# Nanobody design review: a Listeria N-acetyltransferase

Target, an N-acetyltransferase from Listeria: MVSIQKLTKDNFHETAKLEVHPHQKTFVAENWYSIIEASFEETYHSLVIYADNMPVGYAMYGMDTDDGEFWLVRFMTGKEHQGKGYGGDALEQIIEIVKNLPEKPARLRLSYEPDNTVAEKFYAKYGFEKTGEIIDGEAVADLWFKR

Starting nanobody, numbered sequentially rather than by an antibody scheme: EVQLVESGGGLVQPGGSLRLSCAASGFNFIFRNMSWVRQAPGKGLEWIGRINGYGNTFYNPSLKSLVTISRDNSKNTLYLQMNSLRAEDTATYYCARGRGVFQSGNEVGSLNFAYWGQGTTVTVSS

The two are predicted to dock like this:
């Protein structure tokens, strides 16, 4: 069973140790770096993805102070835990977390490399639609919340 | 308030070297991707490269052997070292801040930055 928890002193060490496959390392920052970044960026929030009692992934969402929009800034599962459906279950729960924030954001934004068809298809399955924008070399997709 | 101020431009002879600086303020510099971009007279923008918060660099392949990007997080300063300069390197050089929402290793960087410096001009001539 997948669950989402806040990062805490009790789970940060195991979460920080999770790594993607070597060929994926250029696509995401290492978790320890993202965790430190969130401690100094007040609008960024670290989340831990659990399968039962075990940390299997990391996510970070936050408001980008440049545009006031909420982004899924980081999303990964550890290499030993990929391909087990954990990512999809986690993404659905994170979407609900962001949708229900007090700020009531109109959308959740994310990005991925333009030629990453696996990520494109994955996010499209959960309602993200490409906007046509390229930011920092990445394609942007939005999920608009219905209220 | 985000500010980026480039300096260190000037006249340099072909084959020479120059180090440009970009002073940053108004944001958490140490966590943001920083880029160098240049524009030769009458030409479009050309992305030079980027550096992330912990120092990993990614360069335009056509310029990789000529430039080195570095940062000093204690001084909130981004640097561009240029060597073996040629007349074609005459340009206005800008630093720019990425939006920080995702950082990928694509070979040619984005030119869609929210914040830019005013630029510093480098002239390579004998």
């Amino acid at each position: 069973m997948v669950s989402i928890q806040k990062l805490t002193k009790d789970n940060f060490h195991e979460t920080a140790k999770l790594e993607v496959h070597p060929h994926q390392k250029t696509f995401v920052a290492e978790n320890w770096y993202s965790i430190i970044e969130a401690s100094f960026e007040e609008t960024y929030h670290s989340l831990v993805i659990y399968a039962d009692n075990m940390p299997v992934g990391y996510a970070m969402y936050g408001m980008d102070t440049d545009d006031g929009e909420f982004w899924l800034v980081r999303f990964m599962t550890g290499k030993e835990h990929q391909g087990k459906g954990y990512g999809g279950d986690a993404l659905e729960q994170i979407i609900e977390i962001v949708k229900n924030l007090p700020e009531k954001p109109a959308r959740l934004r994310l990005s991925y490399e333009p030629d990453n068809t696996v990520a494109e298809k994955f996010y499209a399955k959960y309602g993200f639609e490409k906007t046509g924008e390229i930011i920092d070399g990445e394609a942007v997709a939005d999920l608009w919340f219905k209220r | 308030e985000v500010q980026l101020v480039e300096s260190g431009g000037g006249l340099v002879q072909p084959g020479g070297s120059l180090r440009l600086s970009c002073a940053a303020s108004g944001f958490n510099f140490i966590f943001r991707n920083m880029s160098w971009v240049r524009q030769a007279p009458g030409k479009g923008l050309e992305w030079i490269g980027r550096i992330n918060g912990y120092g990993n660099t990614f360069y335009n392949p056509s310029l990789k052997s000529l430039v080195t990007i570095s940062r000093d997080n204690s001084k909130n300063t981004l640097y561009l070292q240029m060597n073996s300069l040629r007349a074609e390197d005459t340009a206005t050089y800008y630093c720019a801040r990425g939006r920080g929402v995702f950082q990928s290793g694509n070979e040619v960087g984005s030119l869609n930055f929210a914040y830019w410096g005013q630029g510093t001009t480098v002239t390579v001539s004998s």

All structures and binding outcomes here are computer predictions, not measurements.

## CDR3 and the contacts around target D136

If tested, the design combining V101I and N106S should come out far ahead of the starting nanobody. In CDR3, V101 had rested against target D64 and W71. The longer isoleucine also reached target Y44 and V73, and its backbone hydrogen-bonded to target R74. S106 kept the asparagine's bond to the target G137 backbone. Elsewhere, binder F102 gained target W71 and S111, and binder N33 bonded to target D136. Fuller nonpolar packing may explain the gain, although neither swap was tried alone. This design became the parent.

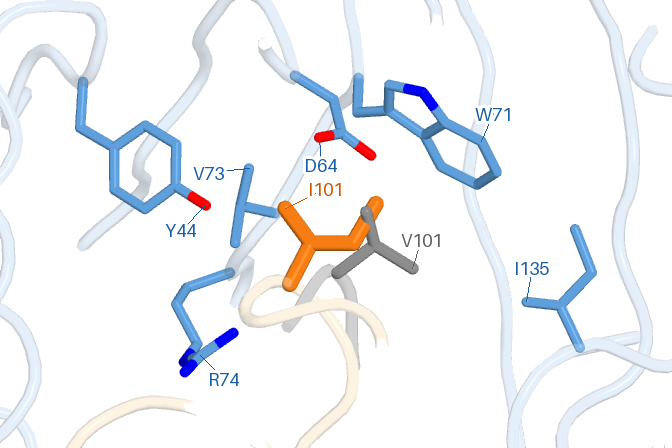
Binder V101I, with the old side chain in gray, the new in orange, and target Y44, D64, W71 and V73 in blue. Only one of the repeated predictions is pictured each time, with dashes for its possible hydrogen bonds; the description keeps to bonds found in a majority of the models.

According to the prediction, the R50V design bound far worse than the parent. R50 in CDR2 had lain against target D136, whereas valine made no lasting contact. The bonds from binder N33 to target D136 and binder S106 to target G137 also disappeared. A long, positive side chain probably helped hold this acidic loop.

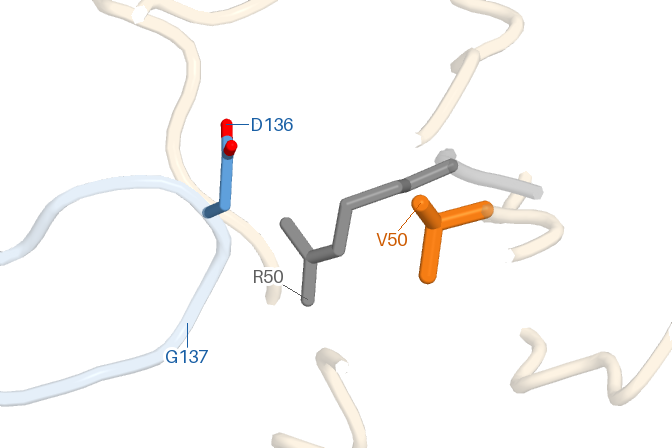
Binder R50V beside target D136 and G137.

The N28S and S106T design was also predicted to bind far worse. N28 in CDR1 had hydrogen-bonded to target E41 and the F40 backbone, but the shorter serine only grazed E41. In CDR3, threonine lost the bond to target G137 and just brushed target E113. Either loss could have been responsible.

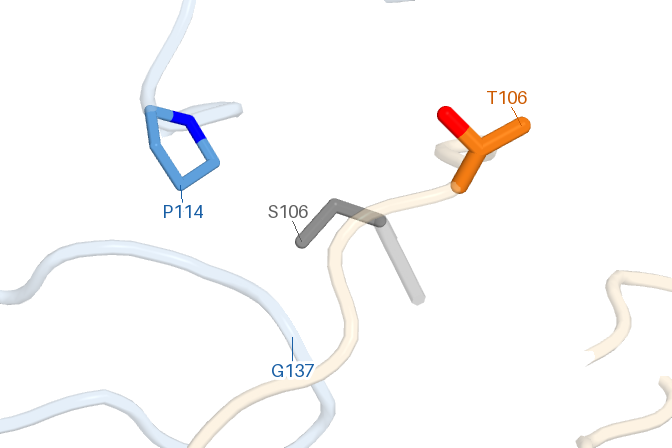
Binder S106T beside target P114 and G137.

In a test, G98V would be expected to fall behind the parent. This CDR3 glycine had made little contact, and valine added packing against target I135 and D136. However, neighboring binder R99 lost its salt bridge to target D64 and its backbone bond to D136, and binder I101 lost its bond to target R74. Despite some other new contacts, the branched side chain may have distorted a loop that relied on glycine's flexibility.

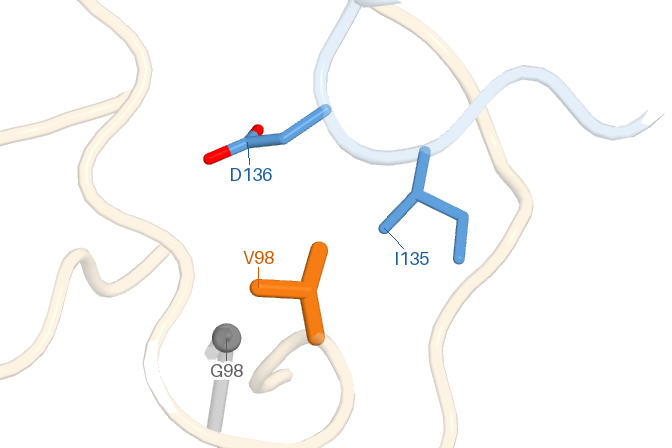
Binder G98V with target I135 and D136.

The prediction put R50E far below the parent. Arginine had contacted target D136, but the glutamate design could not be placed reliably, so its contacts were unknown. Repulsion from D136 is plausible. Since neutral valine also fared badly, losing arginine may itself have been enough.

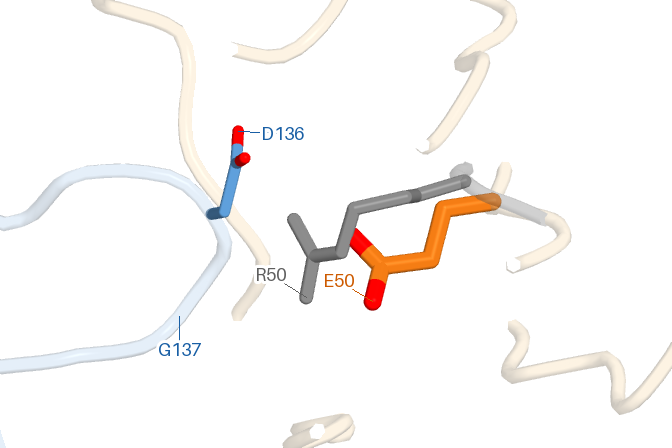
Binder R50E with target D136 and G137.

The design pairing I101L with S110V bound far worse in the model. Leucine gave up isoleucine's contacts with target Y44, D64, W71 and V73 and only skimmed R74. Further along CDR3, valine lay against target I134 through G137 but lacked serine's hydrogen bond to the I134 backbone. Leucine's different branching may have fitted poorly, though its effect could not be separated from valine's.

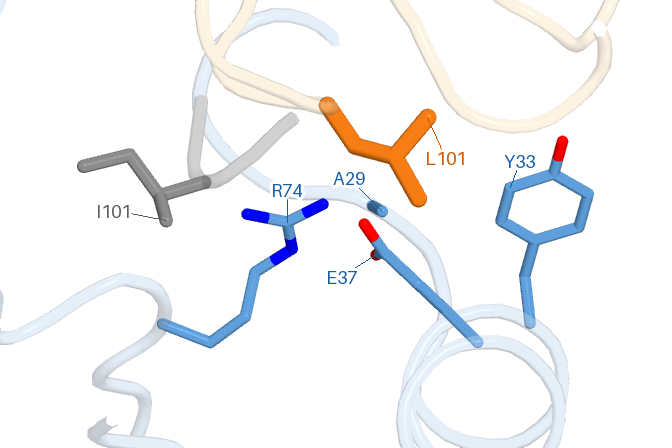
Binder I101L near target Y33, E37 and R74, with the old binder overlaid on the new pose.

If tested, S110D should come out ahead of the parent. Serine had bonded to the target I134 backbone and touched I135. Aspartate packed against both and hydrogen-bonded to the backbone of target D136 and G137, while binder R50 gained its own bond to the D136 backbone. Carboxylates are good partners for backbone NH groups, which apparently outweighed the nearby negative charge of D136. The swap was carried forward.

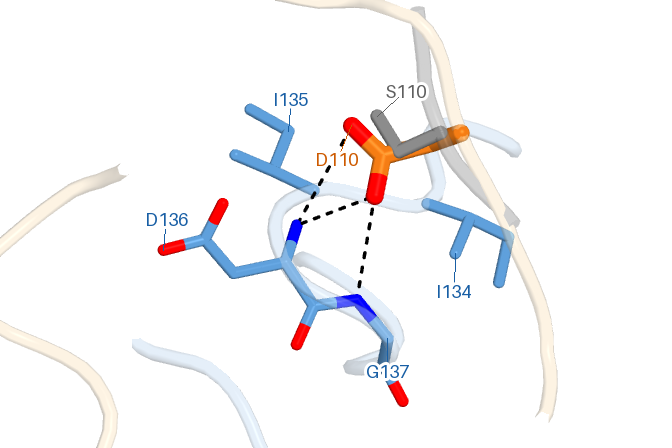
Binder S110D alongside target I134, I135, D136 and G137.

## CDR1, CDR2 and the patch around target Y44

According to the prediction, R32Y bound far worse than the new parent. R32 in CDR1 had formed a salt bridge with target D66, which neutral tyrosine cannot do. No dependable structure emerged for this design, so the lost charge pair remained only a likely explanation.

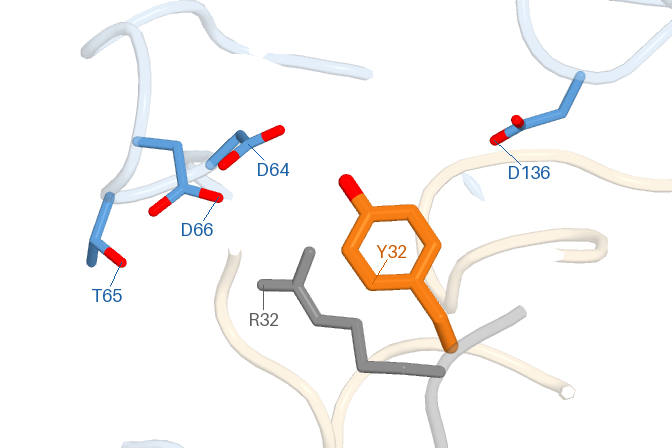
Binder R32Y near target D64, T65 and D66.

Combining R32Y with Y54F likewise gave far worse predicted binding. Y32 lost the bridge to target D66 and made only glancing contact with target E41. In CDR2, Y54 had touched target A29 and Y33, while phenylalanine kept only Y33. Because R32Y was so costly alone, this design said little about the hydroxyl of binder Y54.

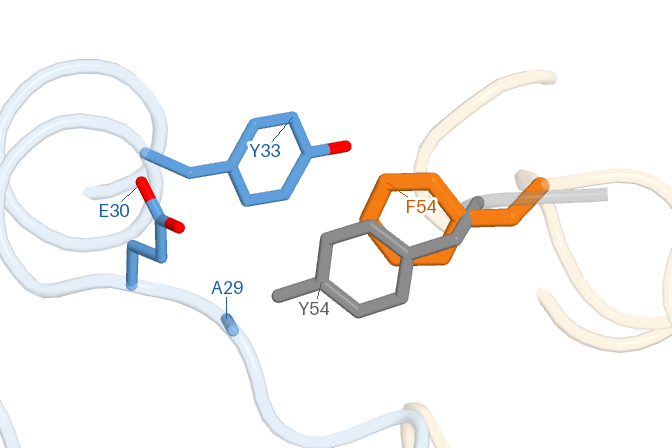
Binder Y54F beside target A29, E30 and Y33.

Put to a test, I101H should come out about level with the parent. Histidine kept the backbone bond to target R74 and the packing against target Y44, and added a hydrogen bond to Y44. It lost isoleucine's contacts with target D64, W71 and V73. The polar bond seemed to offset the narrower packing, and the parent retained isoleucine.

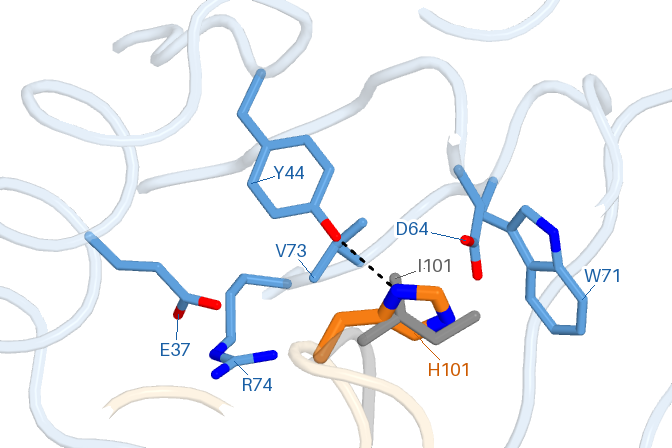
Binder I101H among target Y44, D64, W71, V73 and R74.

The model had N33K binding worse than the parent. N33 in CDR1 had both touched and hydrogen-bonded to target D136, and lysine kept the contact without the bond. Although its charge complemented the aspartate, no salt bridge formed, suggesting that a short, well-placed donor mattered more here than charge.

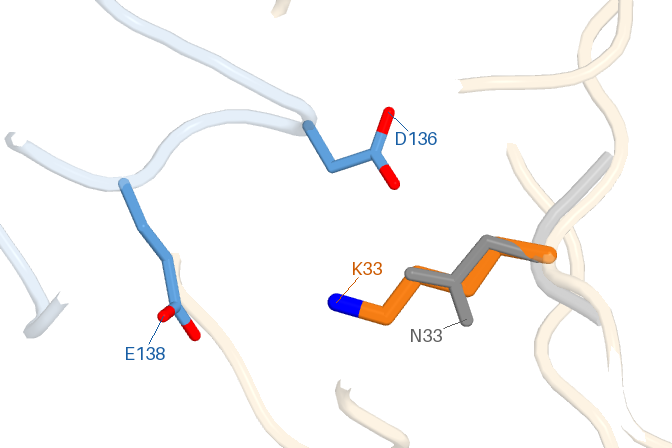
Binder N33K with target D136 and E138.

## CDR3 between the target's acidic loops and strands

The R99N design was predicted to bind better. R99 in CDR3 had formed salt bridges with target D64 and D67 and packed against D136, while asparagine kept only the backbone bond to D136. Elsewhere, binder N28 gained packing against target E41, and binder Y54 against target W32, but binder D110 lost its packing against target I134 and I135. These contacts did not clearly explain the improvement. R99N joined the parent.

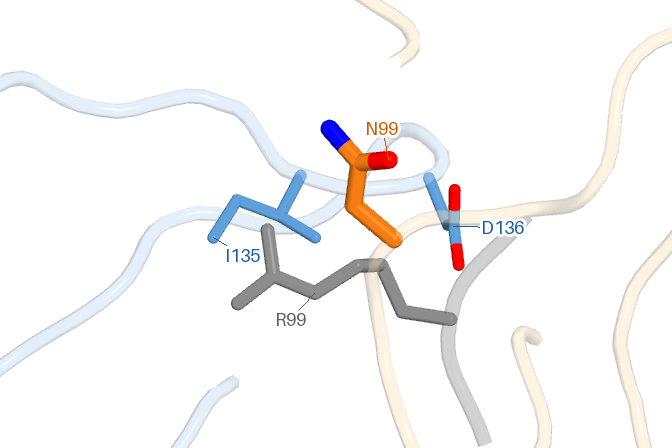
Binder R99N near target I135 and D136, with the old binder overlaid on the new pose.

If N56L and G105R are tested together, they should roughly match this parent. Position 56 in CDR2 stayed out of regular contact with either side chain. In CDR3, R105 kept glycine's backbone bond to target E138 and added a salt bridge to target E30, but it also approached the positive target R74. Attraction and repulsion may have cancelled. Neither swap was kept.

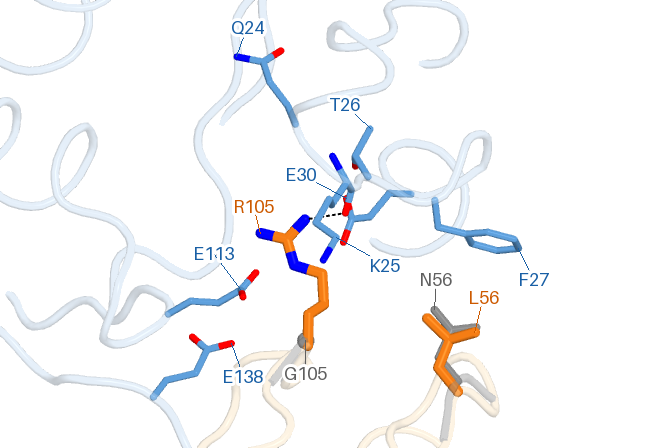
Binder G105R and N56L, shown with target T26, E30, E113 and E138.

By the prediction, the G100H and F102H design bound far worse than the parent. G100 had bonded through its backbone to target D136, whereas histidine only brushed target W71 and D136. F102 had packed against target W71, S111, I135, D136 and E138. H102 kept the packing against E138 and hydrogen-bonded to target S111 and the V73 backbone. Crowding at 100, reduced packing at 102, or both could explain the drop.

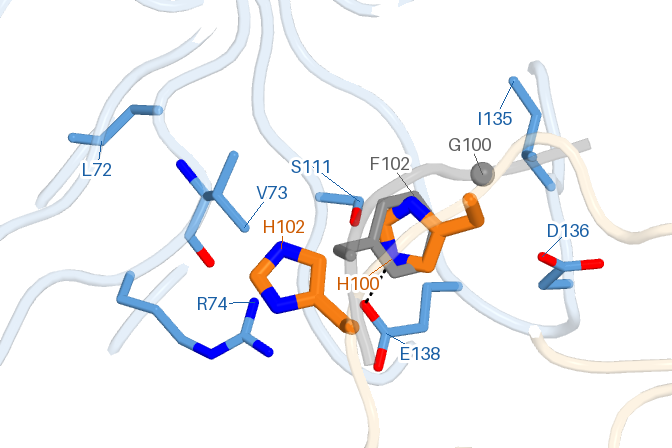
Binder G100H and F102H among target V73, S111, D136 and E138.

The F102G design also bound far worse in the model. Removing the ring left only faint contact with target R74, S111 and E138. Binder G105 lost its bond to target E138, and binder S106 its packing against target G137. This single swap isolated the importance of F102, which probably both filled the site and steadied the adjoining loop.

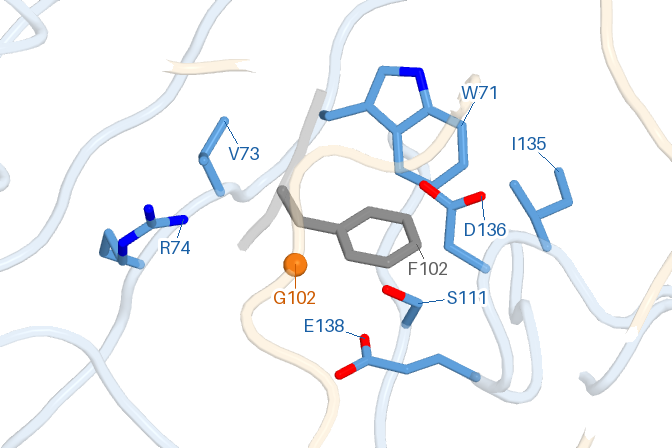
Binder F102G with target W71, S111, I135, D136 and E138.

## The interface as a whole

The best design carried R99N, V101I, N106S and S110D, and was predicted to bind far better than the starting nanobody.

Its sequence: EVQLVESGGGLVQPGGSLRLSCAASGFNFIFRNMSWVRQAPGKGLEWIGRINGYGNTFYNPSLKSLVTISRDNSKNTLYLQMNSLRAEDTATYYCARGNGIFQSGSEVGDLNFAYWGQGTTVTVSS

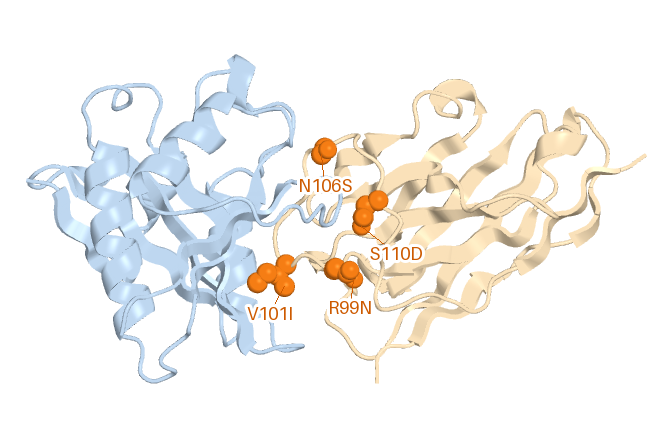
The final complex, with the target in pale blue, the binder in pale orange and the side chains that differ from the start as orange spheres.

The predictions favored a CDR3 that packed broadly against the target strands around W71. Binder position 102 did best with phenylalanine, while 101 accepted either isoleucine or a histidine bonded to target Y44.

At the target loop from I134 to E138, they favored well-placed hydrogen bonds, many of them to backbone. That meant binder R50 and N33 at target D136, binder S106 at target G137, and glycine at binder positions 98 and 100, although 100 and 106 were only changed in pairs. Aspartate was preferred at binder position 110, even though its bonds were absent from the final model.

Around these contacts, binder N28 and F31 met target E41 and the helix before it, binder Y54 lay against target W32 and Y33, and binder R97 paired with target D66. Arginine was strongly favored over tyrosine at binder position 32, though its salt bridge was also missing from the final model.

The predictions argued against removing R50 or the F102 ring, adding bulk at binder position 98, and choosing positive residues simply because the target surface is acidic. At binder positions 33 and 99, neutral asparagine was favored over the positive alternative.